User: The target is a HAMP domain-containing histidine kinase from Deferribacter.

Target sequence: MDNWNILKEINNYFLHNIRTQLSIIISGIELLDFDEEFENLRDSISFSAFLLDIYDALMGNLLDILTNKIQAETTLFELSDPVEKLIGMFNSFKSNNVKFILEKKENCKVKLNLYVFKNVIGVLLAECVKESFGEVKIEVDKMSVNLLVDGDKLNSFLFKINNLLEKYNISIYKNGYVKVKVL

Starting binder: GNEQFLEKLNEFAAQAIRQEHLQLVMKYIRVAKAKIEKLEREGKPSYAEAIRILQGILKTLEKAEARLRAQ

Structure prediction before any mutation:
């Protein structure tokens, strides 16, 4: 893997997505003086701020890996817990056009960097929103989180970063669906 | 060594990406602050909710700024 090529792809992928969310926020700010449907505008701005935070966080994790600033801390947690929390957060926004449904096939405790894991799942959910999949079933199984969507419709960048994410014992695969494998 | 040189290039490139991101975030912090100041000067009671939303956006952007500066 050529580090210069992956840095260029990080720049293109993340700054594009960050700029997109900032543009939505700025457009919303400009409309605040005139909006008779204020609650809808508030929700849209809040959702974009939420997505911005998710893209920013994973970008930071990847740049840290590439500059040898890997955080070694790990947390013992039930694999489904952060996934369920993220799904709840995404589903709470009216501006989110995708409904995420959690199915706990098998529950397991894992010892990982919880922050990085949450950010990986968060970006994958954000990509599902970008693709407007409608309804997305997410299965938590032994050592895996499966997004039952066609992985070929997601940005190919997400499948090129496994060598980086493996530093945190996380890998993203596609085979008719998207599998996030841990450990 | 060659490995030390490549590591320095990665650091420069990562720093350039972080700096571009930081400049983008700082631009929108300035926009949010300017809008809050405008609404506060006009002082209409109906602006209270808009100001609260903008303050929330500003907090999110400032968190991103702090993260980028710490890296």

Model: All structures and binding outcomes here are computed predictions, not measurements.

User: Does I53→M + R67→Q push the binder's affinity up or down?

Model: Down, by prediction. Binder I53 rests against target F38 and R42, while binder R67 forms salt bridges with target D53 and D56. Neutral glutamine cannot replace that charge pairing, but the mutant has no reliable pose, so either change could be responsible.

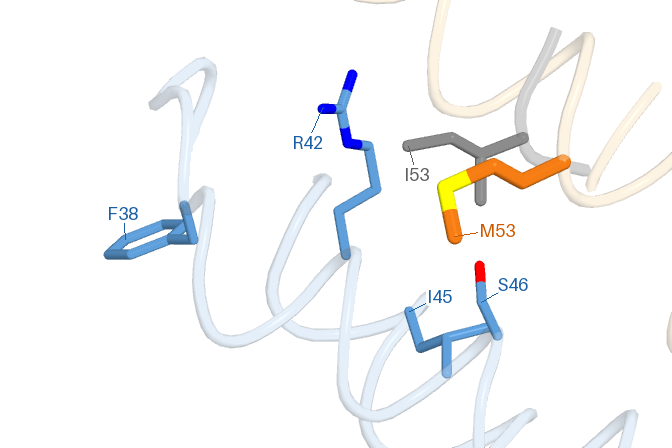
I53→M near target F38, R42, I45 and S46, with the old side chain gray, the new one orange and target residues blue. Here and below, any dashes link polar atoms that lie close in one sampled model; the text follows the consensus of the predictions, so the two can differ.

User: Is binding preserved with E20→R + K35→Y?

Model: No, predicted binding is reduced. Originally, binder E20 touches target L15, and binder K35 lies against target I29 while pairing with D33. The mutant's placement is too uncertain to say what replaces these contacts.

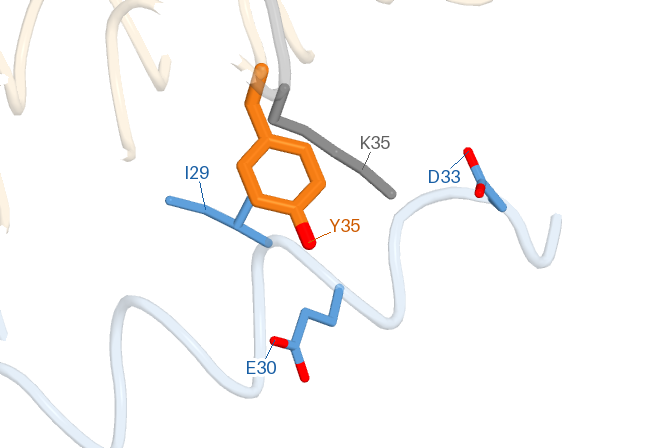
K35→Y with target I29, E30 and D33.

User: How does K35→Y rate alone: helps, hurts or neutral?

Model: Neutral, as modelled. Tyrosine keeps the contact with target I29 and gives up the D33 salt bridge, while binder R67 gains contacts with target A57 and Y115. That bridge seems dispensable, which points to E20→R, or the combination, for the previous loss. The starting binder remains the working design.

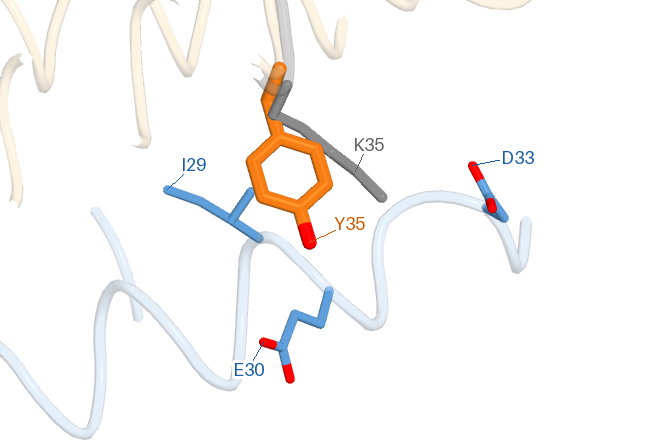
K35→Y beside target I29, E30 and D33.

User: Which way does R18→L + R67→E move affinity?

Model: The prediction is down. Binder R18 leans on target L63 and pairs with D64. Leucine removes that charge, and glutamate at 67 would face the target's acidic D53 and D56. Repulsion is plausible, though no dependable pose confirms it.

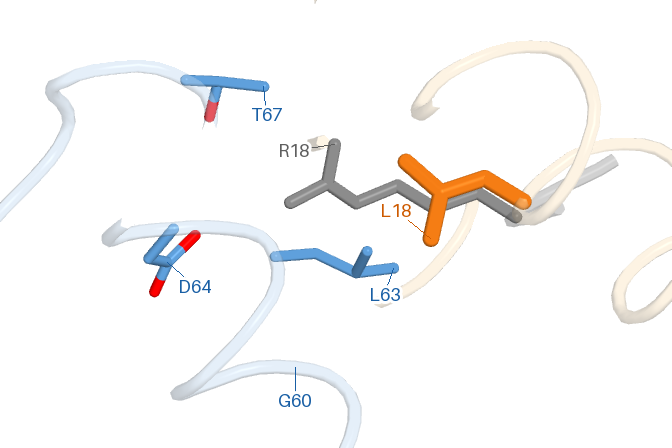
R18→L with target G60, L63, D64 and T67.

User: Does binding hold up with E11→M + K63→Y?

Model: No, it is expected to weaken. Binder E11 sits against target T67, and binder K63 pairs with target D53. Tyrosine would forfeit that pairing, but the new contacts are unresolved and the changes cannot be separated.

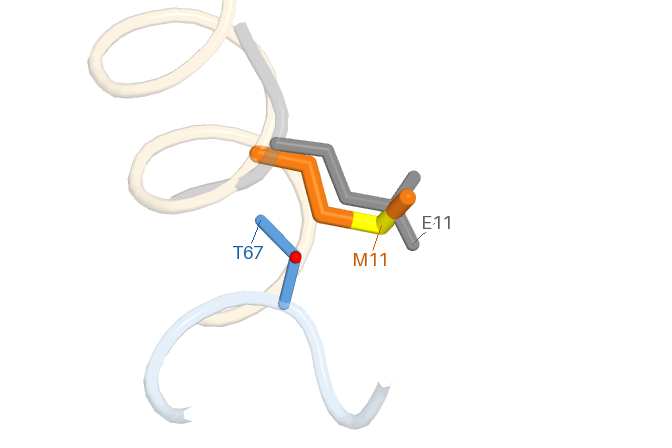
E11→M beside target T67.

User: What is your rating of L9→I + E49→V?

Model: It hurts predicted binding. Binder L9 only grazes target W4, whereas binder E49 touches target F38 and pairs with R42. Losing the acid may matter, although the mutant yields no trustworthy pose to check.

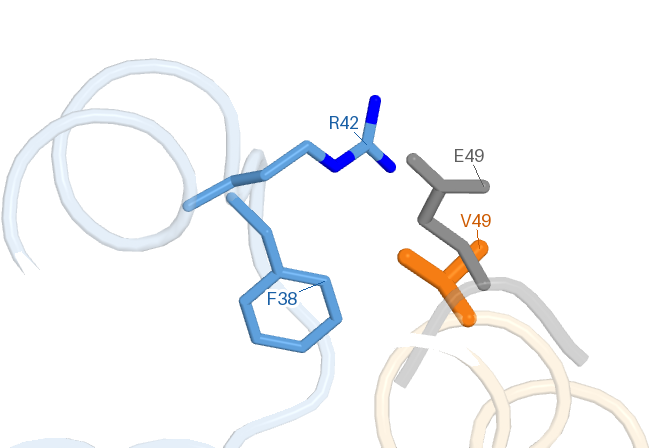
E49→V with target F38 and R42.

User: Would I53→L raise or lower affinity?

Model: Raise it greatly, the prediction says. Isoleucine contacts target F38 and R42; leucine contacts R42 and I45. Leucine branches farther from the backbone and favors helices, so it may fit this largely nonpolar patch better. On the binder's other helix, H21 also shifts from target I18 and D56 to N11 and F14. This becomes the working design.

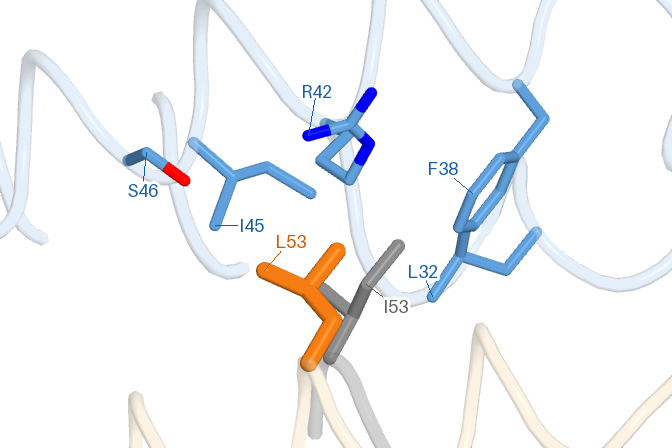
I53→L among target L32, F38, R42, I45 and S46.

User: Is binding retained with K35→I + L53→V?

Model: No, predicted binding falls sharply, leaving no credible pose. Binder K35 loses its ability to pair with target D33, and shorter valine may not reach target R42 and I45 as leucine does. Since position 35 tolerated tyrosine, I suspect the valine, though it is not tested alone.

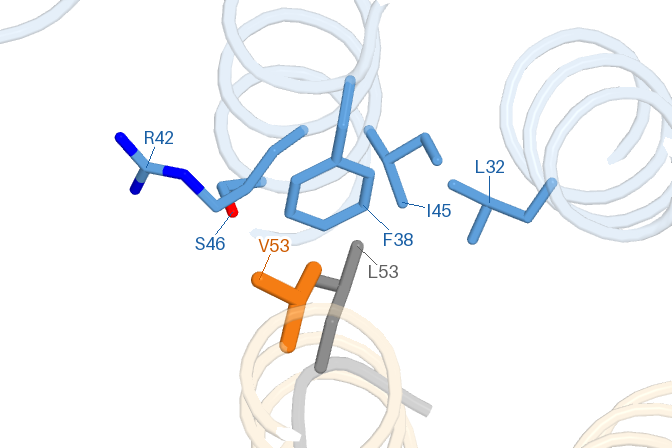
L53→V among target L32, F38, R42, I45 and S46.

User: Does R67→E + Q71→E help, hurt or neither?

Model: It hurts badly in the prediction. In the working design, binder R67 engages target D53, D56, A57 and Y115, and binder Q71 hydrogen-bonds to target K69. The mutant's position is unsettled, but adding acids near the target's aspartates probably causes repulsion.

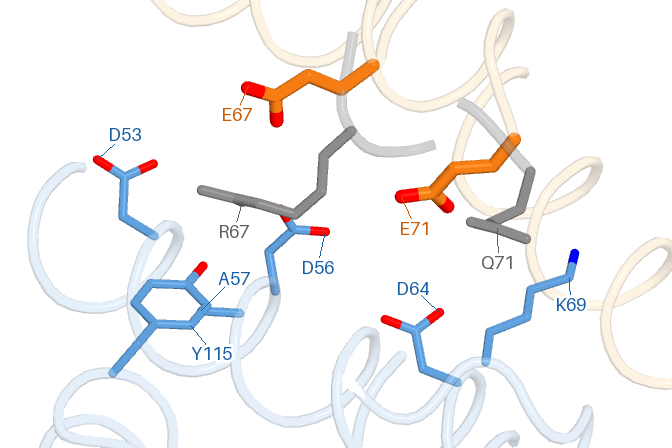
R67→E + Q71→E with target D53, D56, A57, D64, K69 and Y115.

User: Is affinity up or down with L39→F + E49→D?

Model: Up, as computed. Binder L39 hardly reaches target D33, while the larger phenylalanine lies against both L32 and D33. Aspartate at 49 keeps the contact with target F38 and no longer sits close to the like-charged target E39. Added packing and reduced repulsion could each contribute. Both changes join the working design.

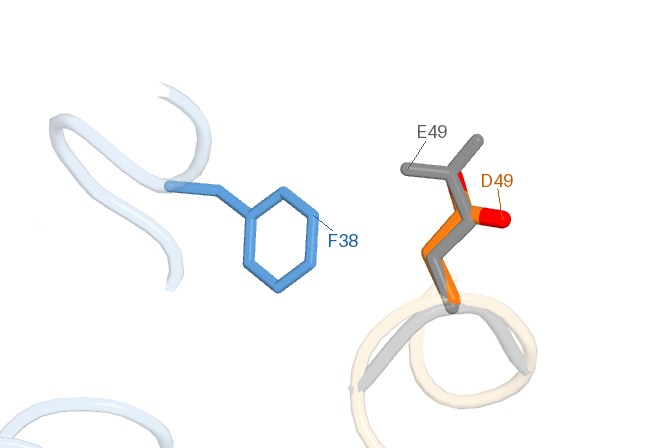
E49→D beside target F38.

User: Does Y28→T + A64→V preserve binding?

Model: It is predicted to preserve and improve it. Threonine keeps tyrosine's contacts with target L22 and I26 and adds I25, perhaps because a smaller side chain lets the helix settle closer. Binder A64 only brushes target D56, whereas valine meets both L52 and D56. Binder L68 also reaches target D56, though binder L53 loses target I45. The pair is carried forward, with the credit undivided.

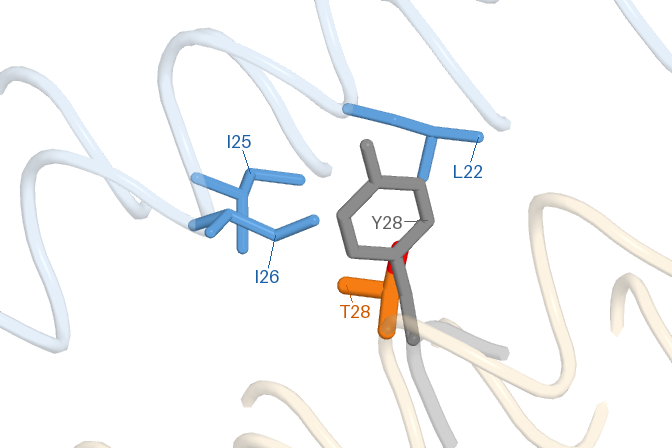
Y28→T with target L22, I25 and I26.

User: How would you rate K35→S + F39→Y?

Model: Neutral, by prediction. Serine loses the salt bridge to target D33 and most of the contact with I29. Tyrosine trades phenylalanine's packing for hydrogen bonds to the backbone and side chain of D33. These effects may cancel, and the working design stays.

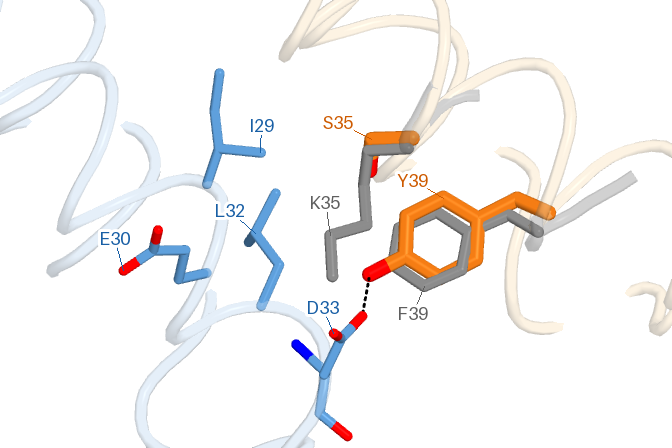
K35→S + F39→Y with target I29, E30, L32 and D33.

User: Does L61→Y push affinity either way?

Model: Neither direction, the modelling suggests. Leucine skims target L22 and L52, while tyrosine packs against both and I25. However, binder R18 loses target L63 and D64 as contacts along the first helix rearrange, possibly offsetting the gain. The change is not kept.

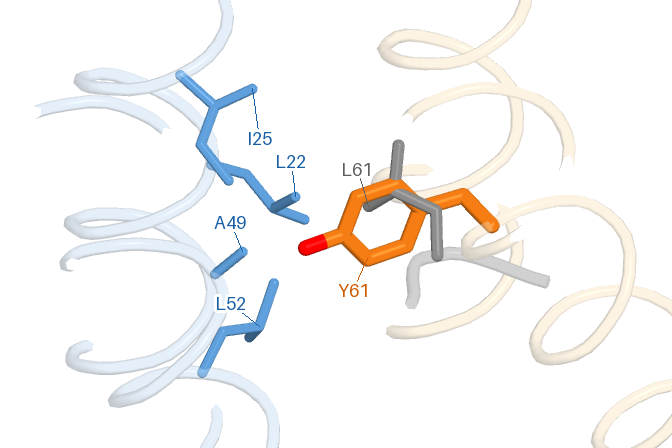
L61→Y among target L22, I25, A49 and L52.

User: Is binding maintained with V25→I + Q71→H?

Model: Yes, predicted binding is essentially preserved. Isoleucine turns a glancing contact with target L22 into packing on L22 and L52, and histidine hydrogen-bonds to target D64, which glutamine scarcely reaches. Meanwhile, binder T28 loses target I25 and binder V64 loses target L52, so contacts seem merely redistributed. Neither change is adopted.

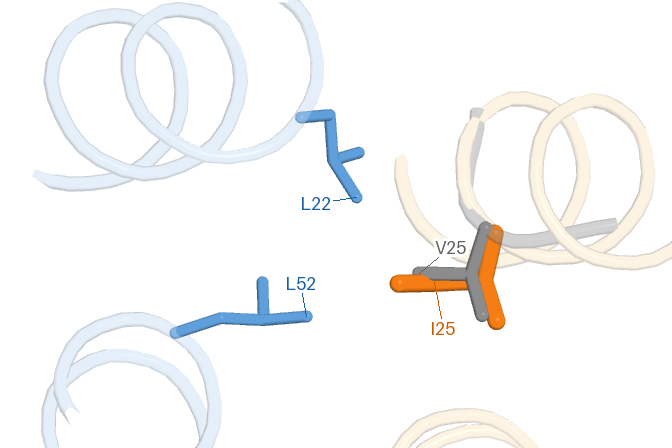
V25→I with target L22 and L52.

User: Is R18→E + R67→V helpful, harmful or neutral?

Model: Harmful to predicted binding. Glutamate still touches target L63 but loses the salt bridge to D64. Valine touches only target D56, giving up arginine's salt bridges and hydrogen bonds. Both changes remove a positive charge facing target acids, which probably explains the decline.

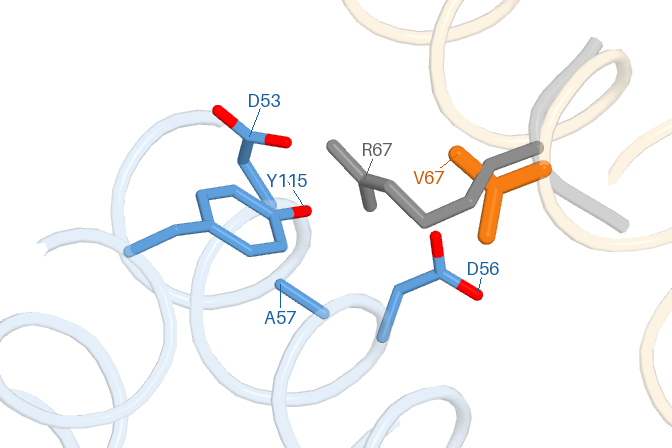
R67→V with target D53, D56, A57 and Y115.

User: Which design comes out best, and what does this target want?

Model: The best carries Y28→T + L39→F + E49→D + I53→L + A64→V. Its predicted binding is far better than the start's, and its modelled interface is confident.

Final binder: GNEQFLEKLNEFAAQAIRQEHLQLVMKTIRVAKAKIEKFEREGKPSYADAIRLLQGILKTLEKVEARLRAQ

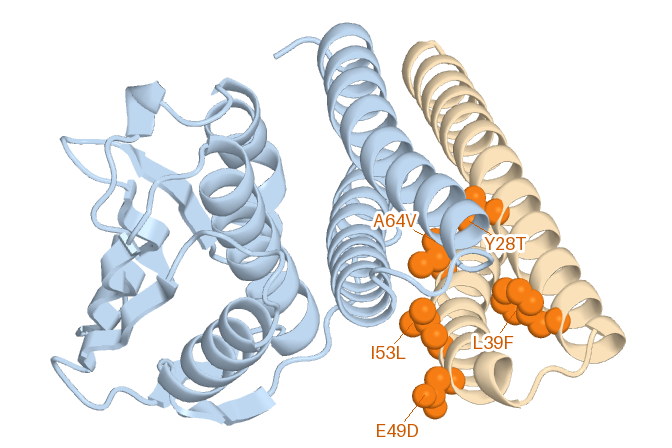
The whole final complex, with the target pale blue, the binder pale orange and changed side chains as orange spheres.

The predictions favor nonpolar packing along both binder helices, supported by positive charges facing the target's aspartates. The clearest preference is leucine at binder position 53, which ends up against target L32, F38 and R42. Binder I17, H21, L54 and I57 supply further packing. In paired changes, the predictions also favor compact threonine at 28 with valine at 64, and phenylalanine at 39 with aspartate at 49.

They favor keeping binder R18 opposite target D64, and binder K63 and R67 at the target's D53 and D56 patch. Every mutant replacing one of these fares worse, though each carries a second change. Binder position 35 is more forgiving, and extra bulk at 25 or 61 brings no clear predicted gain. Avoid acids at 18 and 67, and be wary of arginine at 20 and of methionine or valine at 53.